User: How does this starting antibody Fv sit on its target, a YdcF family protein from Opitutaceae?

Target: MSLPAAEIVYRYLAPRSPLPGEPCDAIIGFGHFDLRIARHCGHLWQAGAAPRLIFTGGVGAGSADLGQPEATAFAATLRAEFPLIPTEALLIEPDSTNTGENVRFTLERARAAGWALDRVVLVATPFRQRRVMRTWQAQGPVGSIALASPPPSDFDQDIARFAEKQENLVAQLPGEIDRLISYANHGWITSETVPAEVLTAAHELRR

Starting design: VH: DVQLKQSGPGLVQPSQSLSITCTVSGFSLTKFSMHWVRQSPGKGLEWLGVILTNGKPAYNAAFISRLTISKDNSKSQVFFKMNSLQANDTGIYYCGRGMSRWMLNYWGQGTSVTVSS VL: DIQMTQTTSSLSASLGDRVTISCRASQDIRHYANWYQQKPDGTVKLLIYYAKNLQSGVPSRFSGSGSGTDYSLTISNLEQEDIATYFCQQSSSSSATFGGGTKLEIK

Co-folded model of the target and the binder:
């Protein structure tokens, strides 16, 4: 297994949009055991990226040791570290168990609250960011503009962070590429042409 | 085009007050927070405070007892007032618009302030 | 407060050179490091945010790197317009701080 090949795949999976030129409607944190998602959403709010935040995620694989839904754990982290964020600025969607449900249940909660989602910042753990973007494109509001903003990171730190949770990041990377292809074929996410360099690197990691 | 224009330079006597107005164009103060930063000899750049989109200010703890930041959204103006100036308050004072109090992507031209001793 | 240290206060280089400016934080800032350019006329603009992300409109000869407590700004193929003072800044805490600056001059 080559770490250069793993890093090629990781960088592809973790896109980052330019900083927005004007505020978005909401910052949306997608559930994972990675509490950096909540902290980064707090930093984005302080930056003025959007006036509102949504955390989405229930209990999923790899998150059971949070002791609560992912969105609820994110909210606790946000409240502890960003006390200036008004309570009414945050919505919590704690029932979803996959990325498609994250999107659909977020739309339901936002609609019930009267929150527009025309322009959003989507925050996921870095290696999931691309699939979150494409899930939003397929299942989010028609014409919605989504910006990618994963937590600042590097590959070595993410390997270590996953190992602390008894998870193997490198082993998960080829499967994430496979999901980008297979989920698009099912119409669950938008399709894209995966670069040959990335496909070659993912192939090397399966060996 | 985004522009931030500051009121002109000032000579201030010790223990007097400094007032600076930042007039903005190309965006709404209801959508962006506005920050104040100064540059002093020997200390470099210091963040002083922010006025949030909702009109609530927040201040650097070192300045909170003598600094007031306010705004008038309809006039596109942000107001900076600092009391009890001393010689070490000499420097260039900037207003800034940004994505955070630390990531200021538009800066005013600066207001040169001299506190004569 | 997190302190940001730029030990090199002044730097001279030739046109076309590759220049690296270093910055150290007093504690881990988790990639929340930003870089600013202050031109001789006093104008300031953001160059790099979150350690390595290029701000829109900034030439690609500027790049950032680093992690933990150690960060750097690199200018490849130095140009005359790059005469400026460069500041690092941490944005990982509510008390954000700037480095002392590095003045870059062309020989």
């Amino acid at each position: 297994m080559s770490l250069p090949a793993a890093e090629i795949v990781y960088r592809y999976l973790a896109p980052r949009s330019p900083l927005p030129g004007e505020p978005c409607d909401a910052i949306i944190g997608f559930g994972h055991f990675d509490l950096r998602i909540a902290r980064h959403c707090g930093h984005l709010w302080q930056a003025g990226a959007a006036p509102r935040l949504i955390f989405t995620g229930g209990v999923g694989a790899g998150s059971a040791d949070l002791g609560q839904p992912e969105a609820t754990a994110f909210a606790a982290t946000l409240r502890a570290e960003f006390p200036l964020i008004p309570t009414e600025a945050l919505l919590i969607e704690p029932d979803s168990t996959n990325t498609g449900e994250n999107v659909r249940f977020t739309l339901e909660r936002a609609r019930a609250a009267g929150w527009a989602l025309d322009r959003v910042v989507l925050v996921a753990t870095p290696f999931r960011q691309r699939r979150v973007m494409r899930t939003w494109q397929a299942q989010g509001p028609v014409g919605s503009i989504a910006l990618a903003s994963p937590p600042p990171s590097d590959f070595d730190q993410d390997i270590a962070r996953f190992a602390e949770k008894q998870e193997n990041l490198v082993a998960q990377l080829p499967g994430e590429i496979d999901r980008l292809i297979s989920y698009a074929n099912h119409g669950w996410i938008t399709s894209e042409t995966v670069p040959a360099e990335v496909l070659t690197a993912a192939h090397e990691l399966r060996r | 085009d985004v522009q931030l224009k500051q009121s002109g330079p000032g000579l201030v006597q010790p223990s007097q007050s400094l007032s600076i107005t930042c007039t903005v164009s190309g965006f709404s103060l209801t959508k962006f927070s506005m920050h104040w930063v100064r540059q002093s000899p020997g200390k470099g750049l210091e963040w002083l405070g922010v006025i949030l989109t909702n009109g609530k200010p927040a201040y650097n703890a070192a300045f909170i007892s003598r600094l007031t930041i306010s705004k008038d959204n309809s006039k596109s103006q942000v107001f900076f007032k600092m009391n009890s100036l001393q010689a070490n308050d000499t420097g260039i004072y900037y207003c800034g618009r940004g994505m955070s109090r630390w990531m200021l992507n538009y800066w005013g031209q600066g207001t040169s302030v001299t506190v004569s001793s | 407060d997190i302190q940001m240290t730029q030990t090199t206060s002044s730097l001279s280089a030739s046109l076309g050179d590759r220049v690296t400016i270093s910055c150290r934080a007093s504690q881990d800032i988790r990639h929340y490091a930003n870089w600013y350019q202050q031109k001789p006329d006093g104008t300031v603009k953001l160059l790099i945010y979150y350690a390595k992300n290029l701000q829109s409109g900034v030439p690609s000869r500027f790049s950032g790197s680093g992690s933990g407590t150690d960060y750097s700004l690199t200018i490849s193929n130095l140009e005359q317009e790059d005469i400026a003072t460069y500041f690092c800044q941490q944005s990982s805490s509510s008390s954000a701080t700037f480095g002392g600056g590095t003045k870059l001059e062309i020989k």

Reply: All structures and effects here are predicted, and none comes from measurement. Numbering is sequential along each chain, and residues not marked heavy or light are the target's.

Heavy K31 and F32 rest against P23. Heavy M99 and S100 lie against A47, and the former makes backbone hydrogen bonds with A47 and G48. Light H31 covers P152 to D154 and hydrogen-bonds to D154, while light R30 sits near the similarly charged R39. Light Y32 hydrogen-bonds to H40 and contacts H43 and P152, light Y49 meets L19 and bonds to its backbone, and light Y50 touches H40 and P152.

User: Is binding worse with heavy R to Q at position 97, light Y to D at position 49 and light S to T at position 92?

Reply: Yes, it is predicted to be far worse, with no reliable pose. Of the replaced residues, only light Y49 has a substantial contact. Putting a charge beside the hydrophobic L19 is a plausible cause, though the edits are not separated.

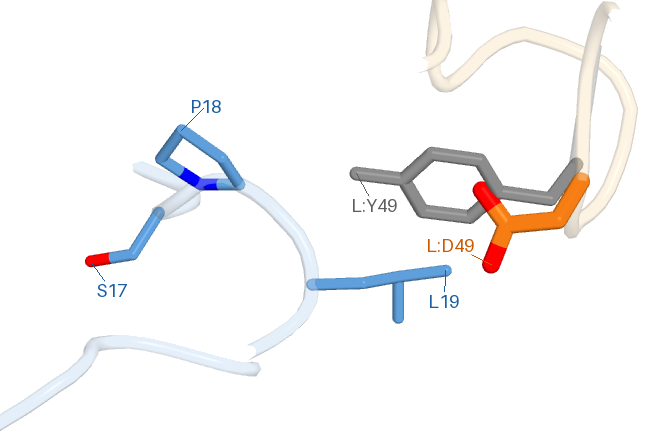
Light Y to D at position 49 is overlaid on the earlier pose, with the old side chain gray, the new one orange and target S17, P18 and L19 blue. Throughout, dashed lines are the polar contacts of just the one model drawn; some don't hold up in repeat predictions, and the text doesn't count them.

User: Do light H to F at position 31, A to L at position 33 and S to D at position 92 improve or worsen binding?

Reply: They improve predicted binding, and all three carry forward. Light F31 gives up the hydrogen bond to D154 but still covers P152 to D154 and reaches Q157. Light L33 has no steady contact, and light D92 only grazes H43. Broader packing may explain the gain, but no single edit can take the credit.

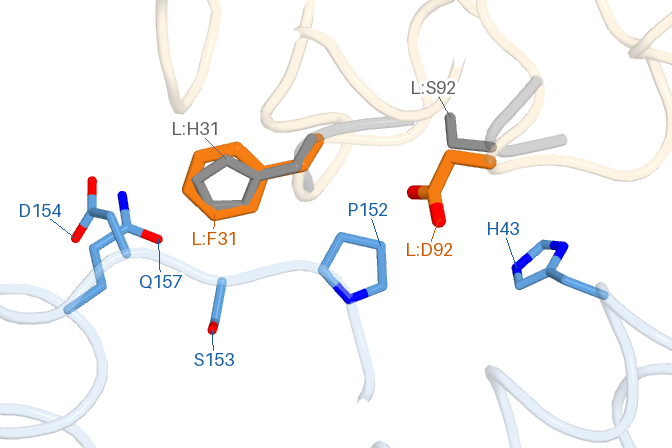
Light H to F at position 31 and S to D at position 92 appear with target H43, P152, D154 and Q157.

User: Evaluate heavy S to A at position 100, light R to K at position 30 and light Y to R at position 49: better, worse or equivalent?

Reply: A much worse binder in the prediction, with no dependable placement. The edits alter contacts with A47 and L19 and keep a positive charge at the position near R39. Losing the ring against L19 is again a suspect.

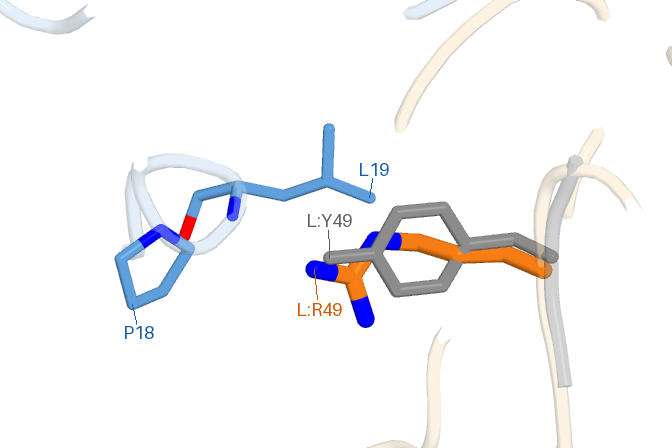
Light Y to R at position 49 is overlaid on the earlier pose beside target P18 and L19.

User: Does light Y to Q at position 32 give tighter binding than the best design so far?

Reply: No, computed binding is far weaker, and the pose becomes uncertain. This edit stands alone, so the loss belongs to it. Glutamine can form hydrogen bonds, but probably cannot replace a ring that lies against H43 and P152 while bonding to H40.

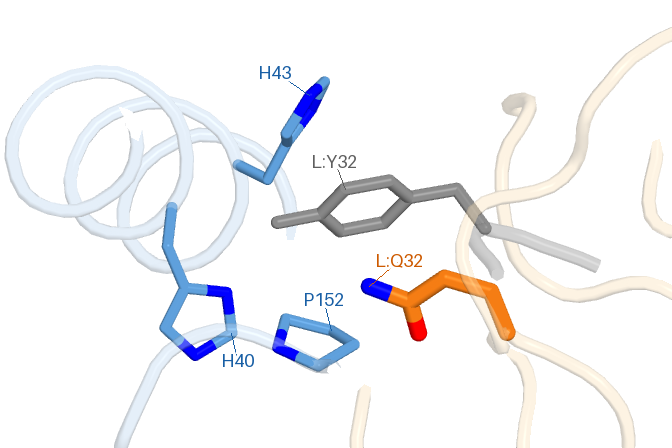
Light Y to Q at position 32 appears with target H40, H43 and P152.

User: I'm considering ordering heavy A to M at position 58, light Y to S at position 32 and light S to Y at position 91. Is that design better or worse?

Reply: Worse; predicted binding drops sharply, and no clear pose emerges. Heavy A58 has no steady contact and light S91 only brushes H43, so removing light Y32 is the likeliest cause.

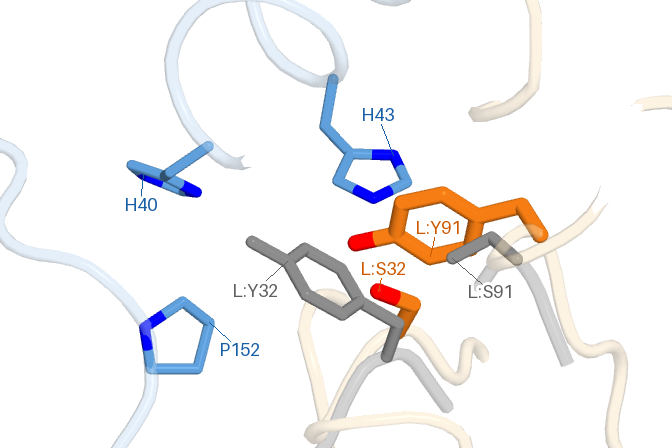
Light Y to S at position 32 and S to Y at position 91 are overlaid on the earlier pose near target H40, H43 and P152.

User: Is binding worse with heavy L to F at position 52, R to E at position 101 and W to V at position 102?

Reply: No, it is predicted to be far better, and this becomes the best design so far. Three nearly idle positions now engage. Heavy F52 meets L84 and heavy V102 meets L19, while heavy E101 forms a salt bridge with R16, hydrogen-bonds to S149 and lies against L19 and L44. An acid plausibly suits the area near R16 better than another arginine, though its share is not isolated. Nearby, heavy S100 and light Y50 gain contacts, while heavy M99 and M103 lose some.

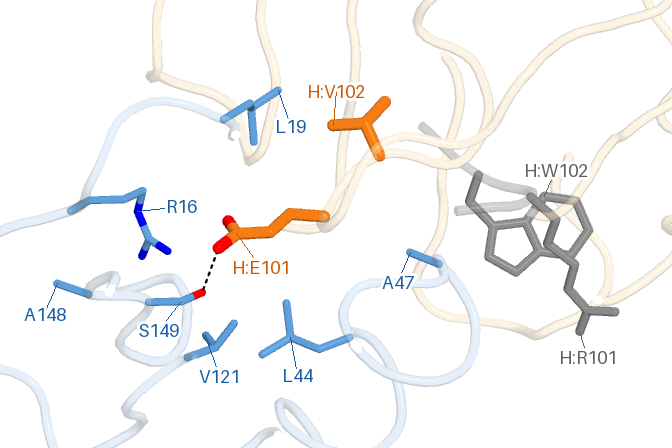
Heavy R to E at position 101 and W to V at position 102 appear near target R16, L19, L44 and S149, with the old binder overlaid on the new pose.

User: Does heavy S to N at position 33 improve or worsen binding?

Reply: It improves modelled binding and is kept. Serine only skims A47, whereas the longer asparagine hydrogen-bonds to the backbone of Q46, which probably explains the gain. Heavy F52 also picks up W45 and heavy M99 regains P20, although heavy S100 loses its packing against A49.

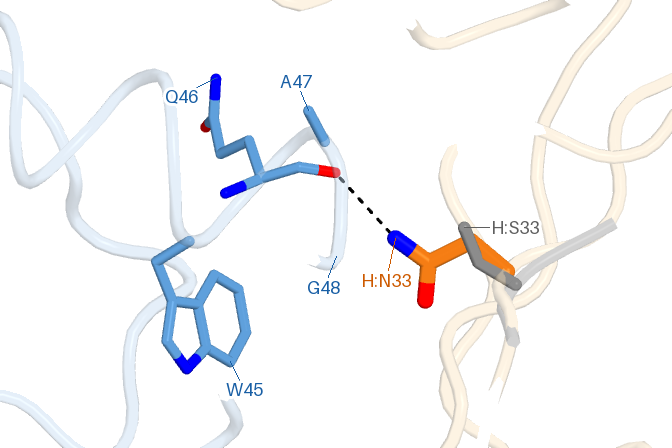
Heavy S to N at position 33 appears with target W45, Q46, A47 and G48.

User: Evaluate light D to H at position 92: better, worse or equivalent?

Reply: Equivalent in the prediction, so light D92 stays. Aspartate hardly reaches H43 and histidine makes no steady contact, so little seems to be at stake. A new contact between heavy N54 and W45 brings no evident benefit.

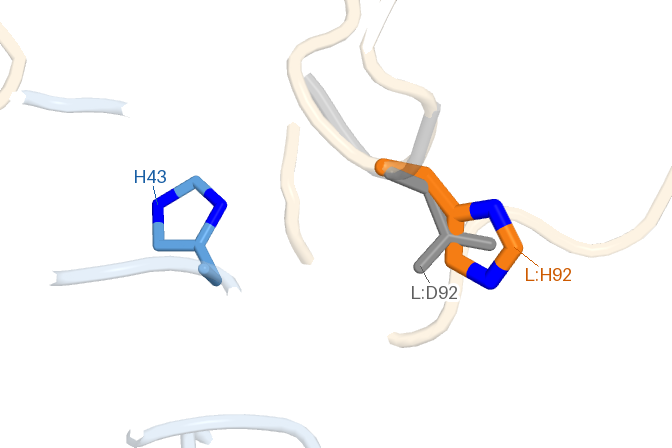
Light D to H at position 92 appears with target H43.

User: Is binding tighter with heavy S to F at position 100, heavy E to I at position 101 and light Y to R at position 50?

Reply: No, it is expected to be much weaker. Heavy F100 spreads over L19, L44, V121, L147 and their neighbours, but heavy I101 loses the S149 bond. Light R50 loses H40 and brings a positive charge near R16. The added hydrophobic contact apparently cannot offset these changes.

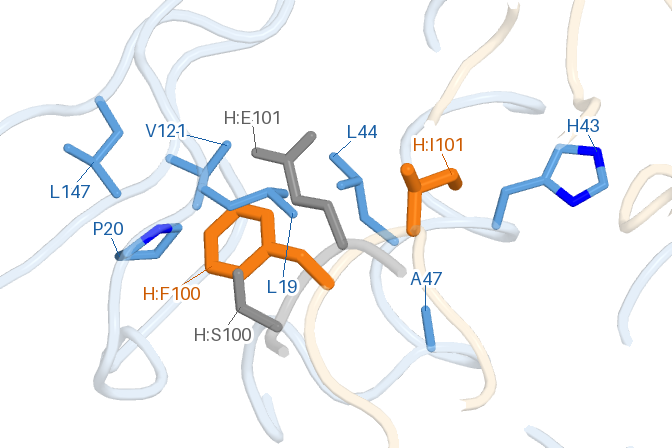
Heavy S to F at position 100 and E to I at position 101 appear with target L19, H43, L44, V121 and L147.

User: Suppose I order heavy F to S at position 32, heavy E to R at position 101 and light Y to W at position 49. Better or worse?

Reply: Worse; predicted binding falls steeply, and the pose shifts. Heavy S32 scarcely reaches P23, heavy R101 has no steady contact, and heavy N33 loses its bond to Q46. Light W49 still covers L19 and new bonds to the target backbone form elsewhere, but these seem unable to compensate.

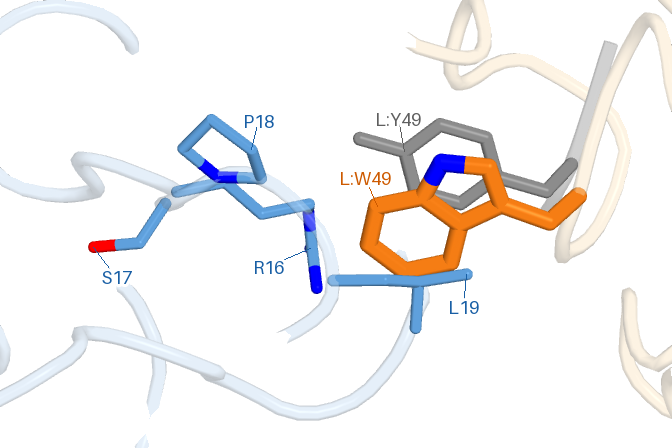
Light Y to W at position 49 appears with target R16, S17, P18 and L19.

User: Is heavy M to H at position 99 worse than the best design so far?

Reply: No, they are predicted to be comparable, and heavy M99 stays. Histidine trades contact with P20 and G21 for contact with L19, apparently an even exchange.

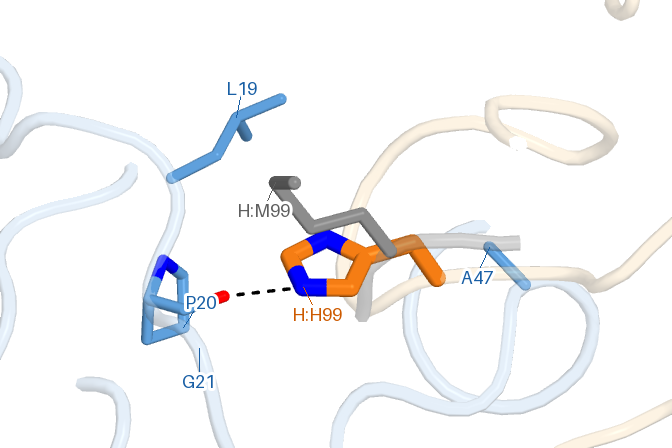
Heavy M to H at position 99 appears with target L19, P20, G21 and A47.

User: Do heavy M to L at position 99, heavy V to F at position 102 and light Y to I at position 50 improve or worsen binding?

Reply: They greatly worsen computed binding. Heavy L99 makes only glancing contacts, heavy F102 loses L19, and light I50 keeps P152 but loses R16 and H40. Light Y32 also stops packing against H40. All the new side chains are hydrophobic, which suggests that shape matters too.

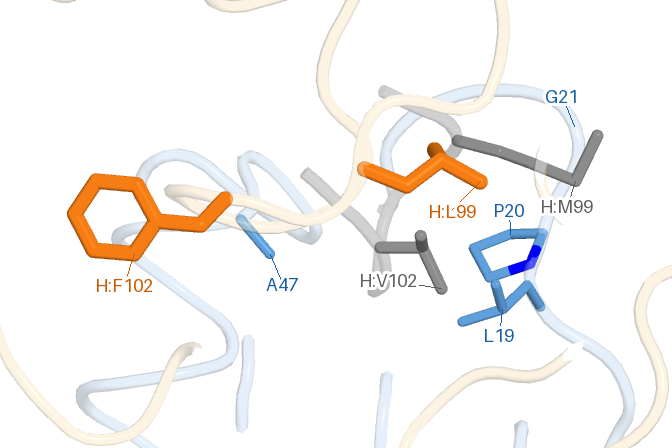
Heavy M to L at position 99 and V to F at position 102 appear with target L19, P20, G21 and A47.

User: Evaluate heavy S to N at position 100, light K to R at position 52 and light N to S at position 53.

Reply: Equivalent as modelled, so none is kept. Heavy N100 bonds to the backbones of P20 and A47 in place of A49. Light R52 swaps a hydrogen bond to the S153 backbone for a salt bridge with D154, and light position 53 still only brushes R16. The exchanges may simply balance.

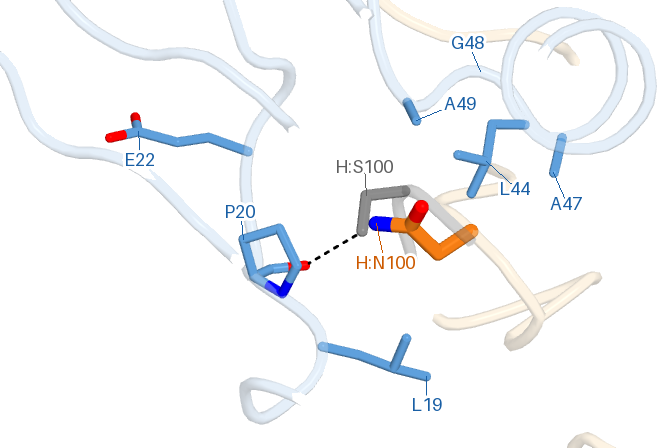
Heavy S to N at position 100 appears with target L19, P20, A47 and A49.

User: Does light D to Q at position 92 tighten binding?

Reply: No, predicted binding is essentially unchanged, and light D92 remains. Glutamine only skims H43 and Q46, consistent with a peripheral position. Heavy E101 gains a hydrogen bond to H43 without a clear payoff.

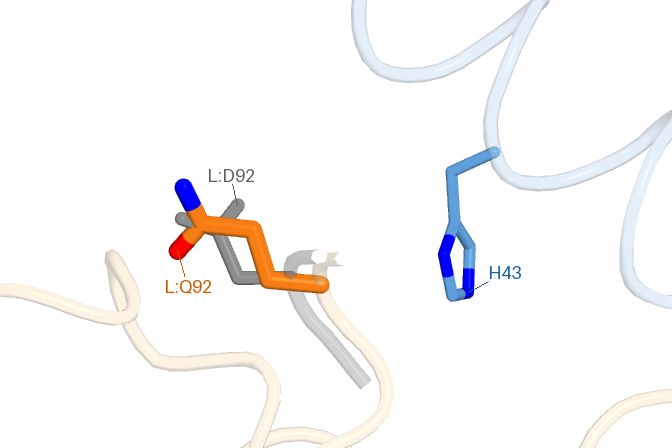
Light D to Q at position 92 appears with target H43.

User: I'm weighing an order with light Y to I at position 32, K to I at position 52 and S to V at position 94. Better or worse?

Reply: Worse; expected binding drops a long way, with no trustworthy pose. Isoleucine can supply neither light Y32's hydrogen bond to H40 nor light K52's to the S153 backbone, while light S94 has little contact to lose. The earlier lone edit of that tyrosine suggests its removal could be enough.

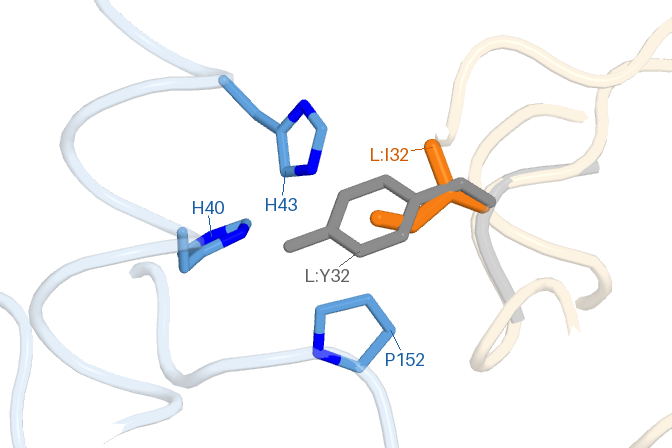
Light Y to I at position 32 is overlaid on the earlier pose beside target H40, H43 and P152.

User: Which design is best overall, and what does this target want?

Reply: The best carries heavy N33, F52, E101 and V102 with light F31, L33 and D92. It has a confidently modelled interface and is predicted to bind far better than the start.

Final design: VH: DVQLKQSGPGLVQPSQSLSITCTVSGFSLTKFNMHWVRQSPGKGLEWLGVIFTNGKPAYNAAFISRLTISKDNSKSQVFFKMNSLQANDTGIYYCGRGMSEVMLNYWGQGTSVTVSS VL: DIQMTQTTSSLSASLGDRVTISCRASQDIRFYLNWYQQKPDGTVKLLIYYAKNLQSGVPSRFSGSGSGTDYSLTISNLEQEDIATYFCQQSDSSSATFGGGTKLEIK

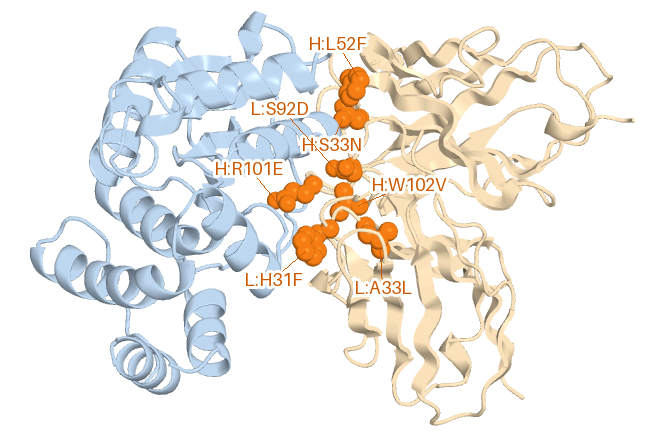
The whole final complex shows the target in pale blue, the binder in pale orange and the side chains that differ from the start as orange spheres.

On the light chain, the predictions favor aromatic rings: Y32 against H40, H43 and P152, Y49 on L19, Y50 across R16, H40 and P152, and F31 along P152 to D154 and Q157. Only light Y32 is supported by a lone edit.

On the heavy chain, they favor an amide at position 33 that reaches the Q46 backbone. Grouped edits also point to glutamate at 101 bonding to S149, compact valine at 102 on L19, and phenylalanines at 32 and 52 against P23 and the W45 and L84 patch, respectively.

Light position 92 and heavy positions 99 and 100 tolerate some variation. The predictions argue against replacing the light tyrosines with nonaromatic side chains, placing arginine near R16, or giving up heavy E101's polar contact for hydrophobic bulk.